The binder covers a mixed surface of helix, strand and loop on a DUF2795 domain-containing protein from Eubacteriales, where nonpolar side chains lie alongside several acidic ones. The binder is an antibody Fv, numbered sequentially along each chain. All structures and binding effects described here come from computational prediction and are plausible estimates, not measurements.

Target sequence: MMTKPSYPAFFHNIHRALRDVEYPITKEALLELVKDRDVRVDWNVTVPLSTMIEPIPQESFSCAADFYCRYIASLGN

Starting design: VH: EVQLLESGPGLVKPSQTLSLTCTVSGGSISSSDGGWSWIRQHPGKGLEWIGYILPFGRTYYNPSLKSRVAMSVDTSKNQFSLTLSSVTAADTAVYYCARAGRHYQPIDIWGQGTLVTVSS VL: DIQMTQSPSSLSASVGDRVTIACRASQSIIKRLNWYQQKPGKAPKLLIYAASTLQSGVPSRFSGSGSGTDFTLTISSVRPEDFATYFCQQTKSTPYTFGQGTKVDIK

Computed backbone of the complex, before any changes:
Amino acid sequence: MMTKPSYPAFFHNIHRALRDVEYPITKEALLELVKDRDVRVDWNVTVPLSTMIEPIPQESFSCAADFYCRYIASLGN
Amino acid sequence: EVQLLESGPGLVKPSQTLSLTCTVSGGSISSSDGGWSWIRQHPGKGLEWIGYILPFGRTYYNPSLKSRVAMSVDTSKNQFSLTLSSVTAADTAVYYCARAGRHYQPIDIWGQGTLVTVSS
Amino acid sequence: DIQMTQSPSSLSASVGDRVTIACRASQSIIKRLNWYQQKPGKAPKLLIYAASTLQSGVPSRFSGSGSGTDFTLTISSVRPEDFATYFCQQTKSTPYTFGQGTKVDIK
Repeated sequence: MMTKPSYPAFFHNIHRALRDVEYPITKEALLELVKDRDVRVDWNVTVPLSTMIEPIPQESFSCAADFYCRYIASLGN
Repeated sequence: EVQLLESGPGLVKPSQTLSLTCTVSGGSISSSDGGWSWIRQHPGKGLEWIGYILPFGRTYYNPSLKSRVAMSVDTSKNQFSLTLSSVTAADTAVYYCARAGRHYQPIDIWGQGTLVTVSS
Repeated sequence: DIQMTQSPSSLSASVGDRVTIACRASQSIIKRLNWYQQKPGKAPKLLIYAASTLQSGVPSRFSGSGSGTDFTLTISSVRPEDFATYFCQQTKSTPYTFGQGTKVDIK
């Protein structure tokens, strides 16, 4: 099991930053959609959303649940 | 402006662990400017991406080095670090710390590089 | 891993020549291609990102083109300060691999 960030709003911020996504979507289309978006991942730490999505190995996502499942699995490396 | 500087021993014996630190100045390692990266260049050869670390400690490594490499961030010192275990002569290279930028992940800031030689 | 292959490995050019360097990816990287210049004894310097976007401060004689698997760096009129080695890099998927480099010698 991957350790989660300690910042309590971490997944809420990611979810909100992706709420305009229409599924299914390719990883490349998702990266283009969010290329200018930041997400706060810890107290006083904000990163580009693209840097968090880039390492996910799947090239498409069928629904929001699929995206979150793949994202969480990528944290397990 | 953000600047990066590598520090660490220039000579390491085979089988030992190579240890390097990158000091970030002119900005905060906790900022949203991108990922903090290590890249190396072998003598007379091309560039090899080693990996990067996000400010909250998440790491991504080149699979070719994953069993031997570790990276960490020290936000209180504004530094990030690389260790590479069980080194051989093949690990002799100039090591760069770097920042991957926000758009399209280019390496938009490079350190000056530090030569690490692995020799008996 | 995505393999990046540059051609030629080296070339010689006279001041004022048009220089073209090719970079080919083993699979589509869309436009996730960066170009770097490295002079002897120095760190690489970013020239172009997203295949064709010129980095701030880079002379307009440098340009990039391509998408998918085939990419080109062009120097429209080579100057003495362009004597360097040039690298392409893909950032579509980790590990973010580099081409082997193209050495440009000024004659």

Initially, CDR-H2 meets target Met2, Val41, Val47, Pro55 and Leu75, while CDR-H3 and the light chain form salt bridges with target Glu28, Asp38, Glu54 and Glu59. Each step modifies the parent, the best design so far, and is judged against it.

## Step 1

With heavy-chain Y60F, the modelled interface improves, and the variant becomes the parent. Both rings at this CDR-H2 position rest on target Pro55. The unchanged contact does not explain the gain, though a nonpolar setting may favor losing the hydroxyl.

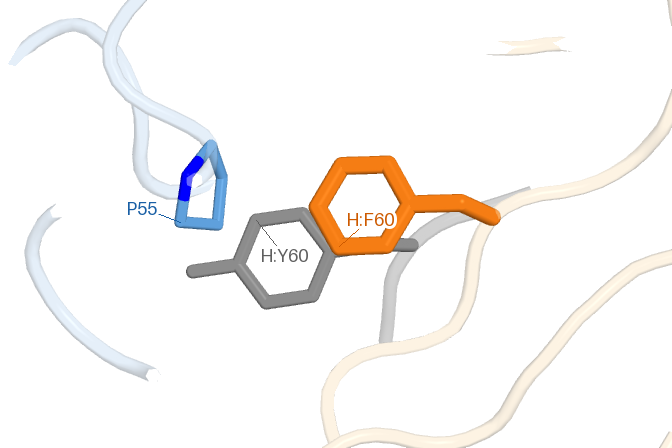
Heavy-chain Y60F beside target Pro55, with the old side chain gray, the new one orange and target residues blue. The close-ups each come from a single predicted structure, whose polar contacts are dashed; only those that persist from model to model count as bonds in the text.

## Step 2

Heavy-chain R102S makes predicted binding much weaker and is discarded. Serine keeps this CDR-H3 position's contact with target Pro48 and its backbone hydrogen bond to Ser50, but loses the salt bridge to Asp38. New contacts elsewhere apparently cannot make up for that charge pair.

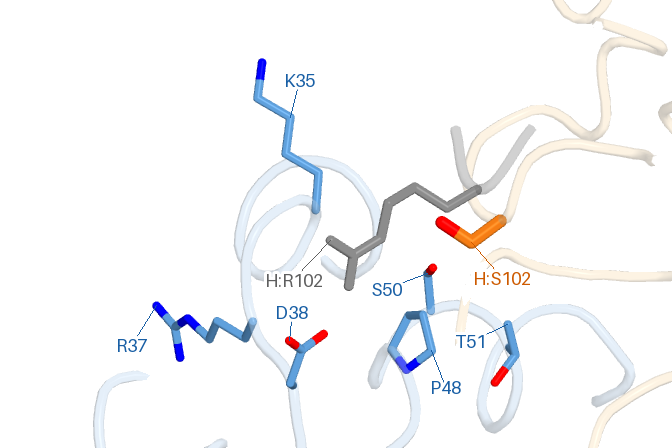
Heavy-chain R102S with target Asp38, Pro48 and Ser50.

## Step 3

Heavy-chain Y52L/R58Q with light-chain T94I raises computed binding, and all three are kept. In CDR-H2, Gln58 gives up arginine's contacts with target Pro55 and Ser74, retains Leu75 and hydrogen-bonds to Tyr71. Light-chain Ile94 in CDR-L3 now lies against target Pro55, which heavy-chain Leu52 grazes; neither predecessor makes a steady contact. Nonpolar cover for the proline may help, but no substitution is tested alone.

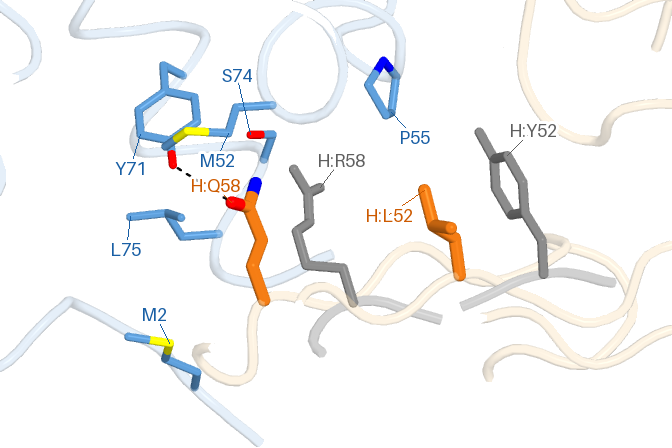
Heavy-chain Y52L/R58Q with target Pro55, Tyr71, Ser74 and Leu75.

## Step 4

After heavy-chain P55F/H103F and light-chain I29V, the modelled interface deteriorates sharply, so the parent stays. Heavy-chain Phe55 meets target Val45 and Val47 as proline does, heavy-chain Phe103 loosens the contact with target Lys35, and light-chain position 29 remains off the interface. The binder shifts, and CDR-H3 loses hydrogen bonds to target Ser50 and Glu54, a plausible source of the penalty.

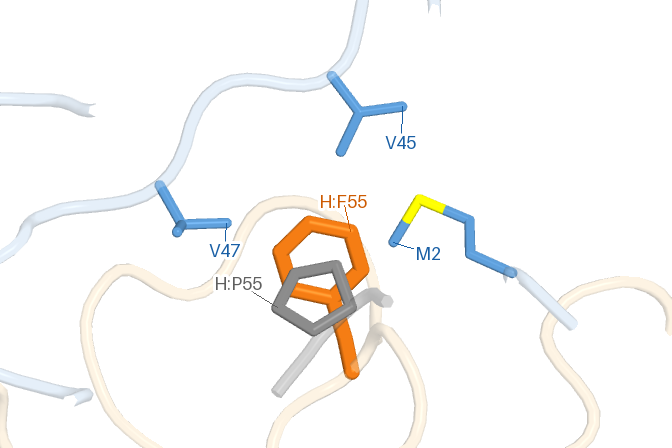
Heavy-chain P55F with target Met2, Val45 and Val47.

## Step 5

Heavy-chain S32Y/Q58P/R102G is predicted to be very harmful and is dropped. The binder docks differently, with CDR-H1 Tyr32 abandoning serine's contacts along target Thr46 to Pro48. Heavy-chain Pro58 lies against target Phe10 and Val41 instead of bonding to Tyr71, and heavy-chain Gly102 trades the salt bridge with target Asp38 for a backbone bond to Thr46. Removing several anchors together probably unseats the original arrangement.

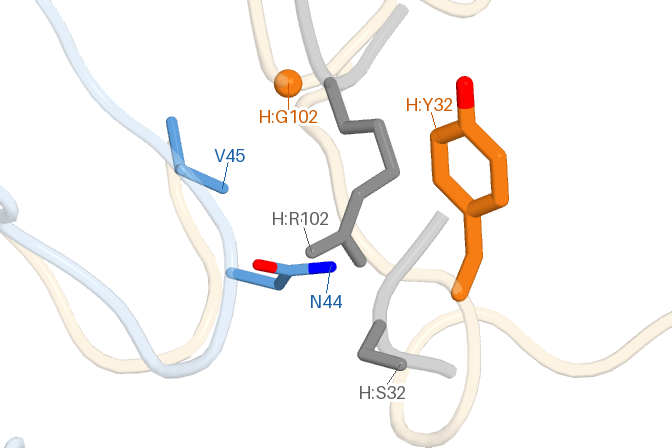
Heavy-chain S32Y/R102G near target Asn44 and Val45, with the parent superposed on the new pose.

## Step 6

The modelled interaction gets stronger with heavy-chain D33Y/L54F/P55F, which becomes the parent. In CDR-H2, Phe55 reaches target Val41 and Asp42, keeping Val45 and leaving Val47. Heavy-chain Phe54 retains target Thr51 but not Met52, and CDR-H1 position 33 still has no stable contact. Broader aromatic coverage may suit the exposed strand residues. P55F also appears in step 4, so its presence alone does not decide the outcome.

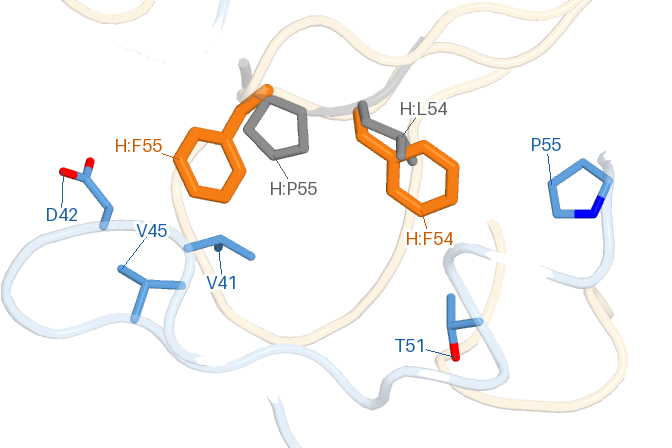
Heavy-chain L54F/P55F with target Val41, Asp42, Val45 and Thr51, the parent superposed on the new pose.

## Step 7

Combining heavy-chain F54S/G101L with light-chain Y96S sends computed binding far down, and none is retained. The variant cannot be placed reliably, so its contacts are unknown. In the parent, heavy-chain Phe54 and Gly101 border target Thr51, and light-chain Tyr96 rests on target Pro55. Losing two rings and crowding the glycine site could both contribute.

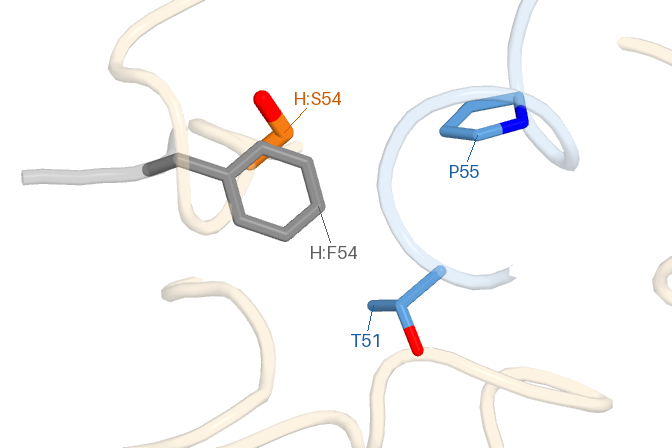
Heavy-chain F54S near target Thr51 and Pro55, with the variant superposed on the parent's pose.

## Step 8

Light-chain I30N leaves predicted binding much weaker and is rejected. Isoleucine in CDR-L1 sits against target Glu28, whereas asparagine only brushes it. Light-chain Lys92 also loses that glutamate, and CDR-H3 loses hydrogen bonds to target Thr51 and Glu54. Even an acidic residue seems to benefit from a nonpolar neighbor along its methylene groups.

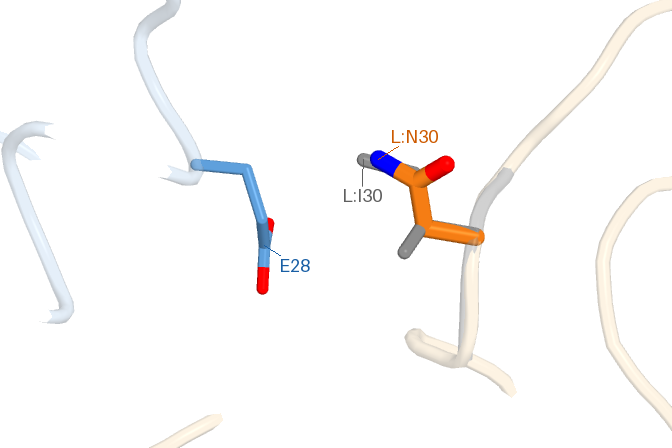
Light-chain I30N beside target Glu28, with the parent superposed on the new pose.

## Step 9

With heavy-chain G57L/R102K and light-chain I94L, the modelled interaction gets far weaker, and the parent stands. Heavy-chain Leu57 contacts target Val47 and Met52 in place of glycine's backbone bond to Gly76, while light-chain Leu94 leaves target Pro55. Heavy-chain Lys102 forms a salt bridge with target Asp38, which arginine lacks in this parent. That gain apparently cannot offset a shifted pose that pulls heavy-chain Phe55 off target Val41 and Asp42.

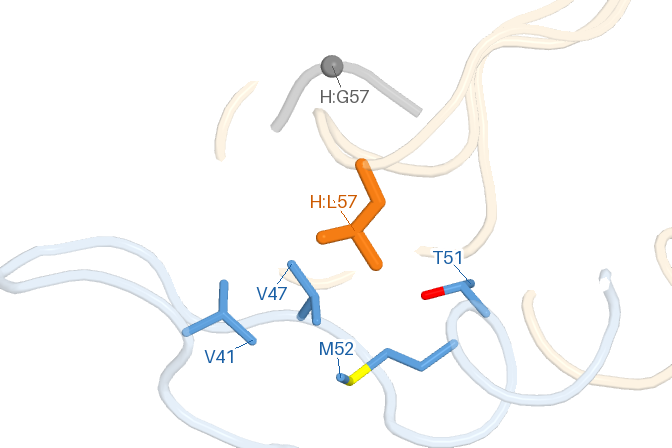
Heavy-chain G57L with target Val47 and Met52, the parent superposed on the new pose.

## Step 10

Heavy-chain A100L is predicted to be strongly harmful and is set aside. Neither side chain at this CDR-H3 position steadily touches the target, yet the binder moves, and CDR-H2 loses contacts with target Val41, Asp42 and Pro55. The extra bulk probably acts indirectly, through loop packing.

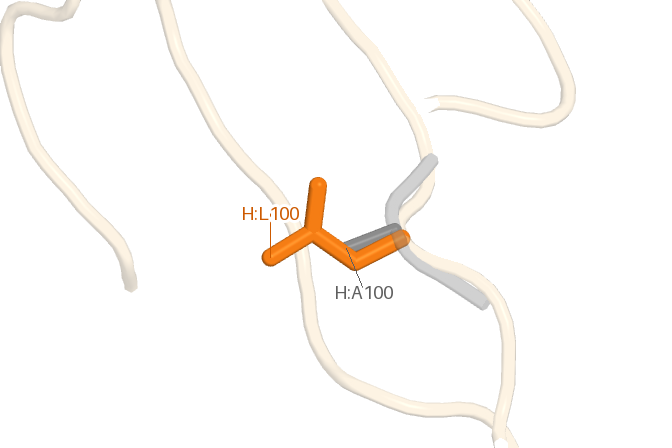
Heavy-chain A100L, with the parent superposed on the new pose and no target residue near enough to draw.

## Step 11

Computed binding falls steeply with heavy-chain F55Y/G57N/G101F, which is not adopted. No dependable docked structure emerges to explain why. In the parent, these positions respectively cover target Val41, Asp42 and Val45, bond to the Gly76 backbone and skim Thr51. Replacing two glycines may restrict the loops or overfill tight spaces.

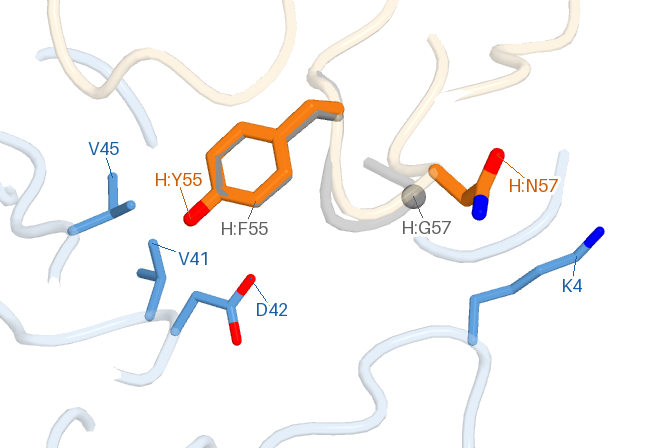
Heavy-chain F55Y/G57N near target Lys4, Val41, Asp42 and Val45, with the variant superposed on the parent's pose.

## Step 12

Heavy-chain Y61L/Y104H plus light-chain R32H makes the modelled interface deteriorate greatly, leaving the parent in place. In CDR-L1, the shorter, mostly neutral histidine loses arginine's salt bridges to target Glu28 and Glu54. Heavy-chain Leu61 loses tyrosine's hold on target Asn77, while heavy-chain His104 preserves the backbone bond to target Glu54. The missing charge pairs are a likely cause, though not an isolated one.

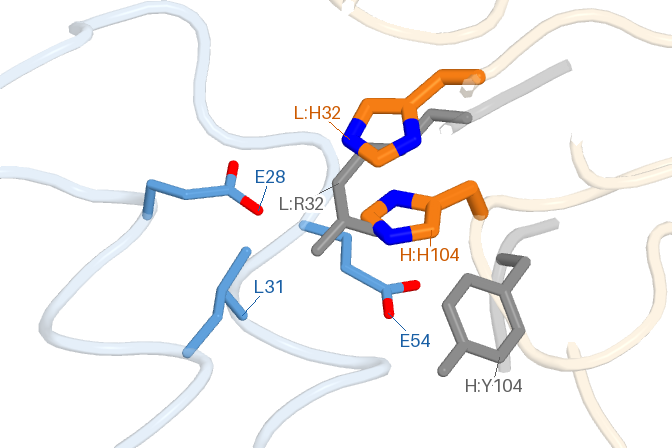
Light-chain R32H and heavy-chain Y104H with target Glu28, Leu31 and Glu54.

## Step 13

Predicted binding is far weaker for heavy-chain S32H/Q58F with light-chain R32K, and the set is discarded. Heavy-chain Phe58 reaches target Pro5 and Phe10 but forfeits hydrogen bonds to Met52 and Ser74, and heavy-chain His32 loses serine's faint contacts. Light-chain Lys32 pairs with target Glu28 but not Glu54, and the binder shifts. Added nonpolar contact seemingly fails to replace the lost polar links.

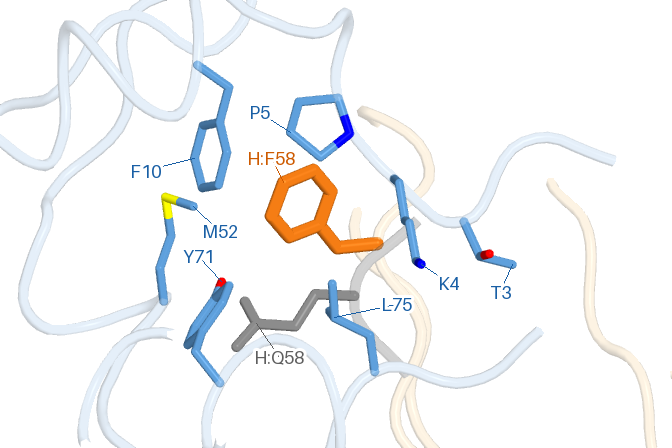
Heavy-chain Q58F with target Pro5, Phe10, Met52, Tyr71 and Leu75.

## Step 14

With heavy-chain Q58H/A100L/P106A, computed binding goes up, and all three are carried forward. Heavy-chain His58 exchanges glutamine's hydrogen bonds to target Met52 and Ser74 for one to Tyr71, nestling against Phe10, Tyr71 and Leu75. A polar ring may suit this partly aromatic patch. Neither CDR-H3 position has a steady target contact before or after. A100L, predicted to be harmful alone, is accommodated here, perhaps because P106A relaxes the loop.

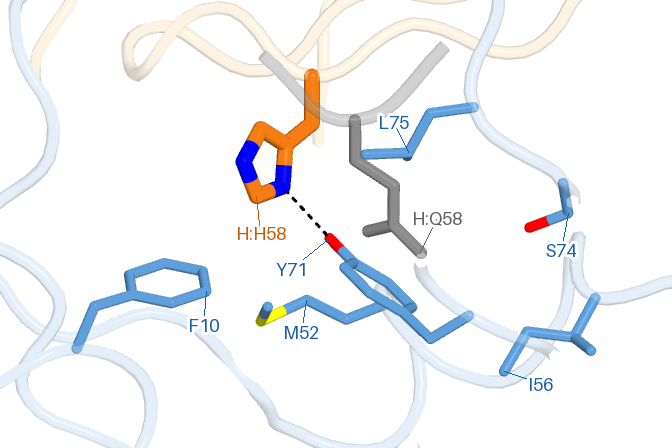
Heavy-chain Q58H with target Phe10, Met52, Tyr71, Ser74 and Leu75.

## Step 15

Heavy-chain G35T leaves computed binding essentially unchanged and is not kept. Unlike glycine, threonine in CDR-H1 just reaches target Thr51, but heavy-chain Gln105 loses a hydrogen bond to that residue. The two effects may cancel.

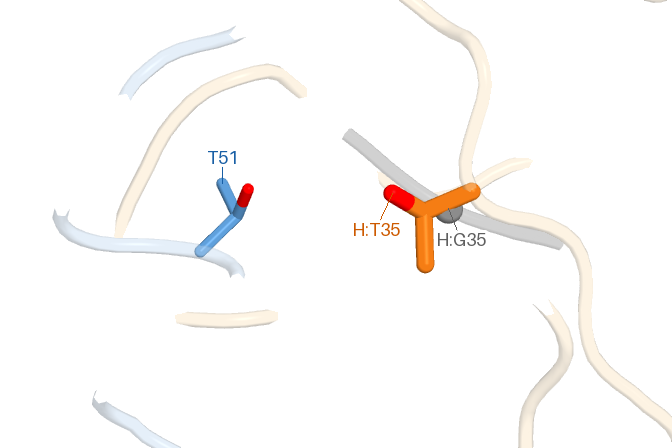
Heavy-chain G35T beside target Thr51.

## Final design and target preferences

The best design is that of step 14, with a confidently modelled interface and much stronger predicted binding than the start. It carries heavy-chain D33Y/Y52L/L54F/P55F/R58H/Y60F/A100L/P106A and light-chain T94I.

Final design: VH: EVQLLESGPGLVKPSQTLSLTCTVSGGSISSSYGGWSWIRQHPGKGLEWIGLIFFFGHTFYNPSLKSRVAMSVDTSKNQFSLTLSSVTAADTAVYYCARLGRHYQAIDIWGQGTLVTVSS VL: DIQMTQSPSSLSASVGDRVTIACRASQSIIKRLNWYQQKPGKAPKLLIYAASTLQSGVPSRFSGSGSGTDFTLTISSVRPEDFATYFCQQTKSIPYTFGQGTKVDIK

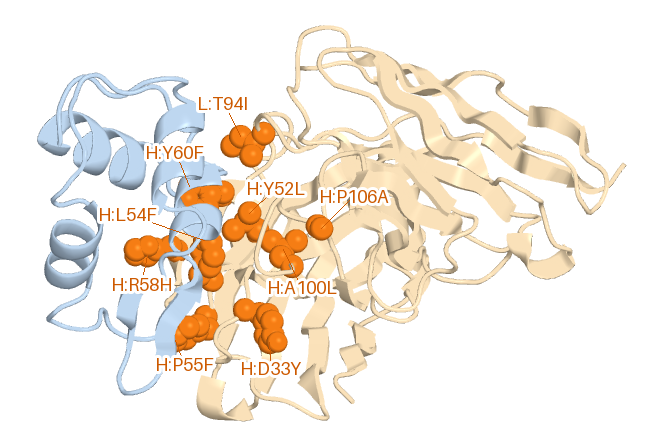
The final complex, with the target pale blue, the binder pale orange and side chains that differ from the start as orange spheres.

The predictions favor a largely nonpolar CDR-H2. Heavy-chain Phe54, Phe55 and Phe56 together cover target Phe10, Val41, Val45, Thr51 and Met52, while heavy-chain Leu52 and Phe60 and light-chain Ile94 surround target Pro55. At heavy-chain position 58, the retained replacements can both pack and hydrogen-bond near target Tyr71. Most of these preferences rest on combined substitutions.

The acidic part of the surface favors positive and polar partners: heavy-chain Arg102 for target Asp38, light-chain Arg32 for target Glu28 and Glu54, light-chain Lys92 for target Glu59, and CDR-H3 hydrogen bonds to target Ser50, Thr51 and Glu54. Light-chain Ile30 adds nonpolar cover for target Glu28.

The predictions argue most directly against a small polar residue at heavy-chain position 102 or light-chain position 30, and against enlarging heavy-chain Ala100 on its own. Less directly, they disfavor replacing light-chain Arg32 or heavy-chain Gly57 and Gly101, and gaining local contacts at the cost of shifting the whole binder.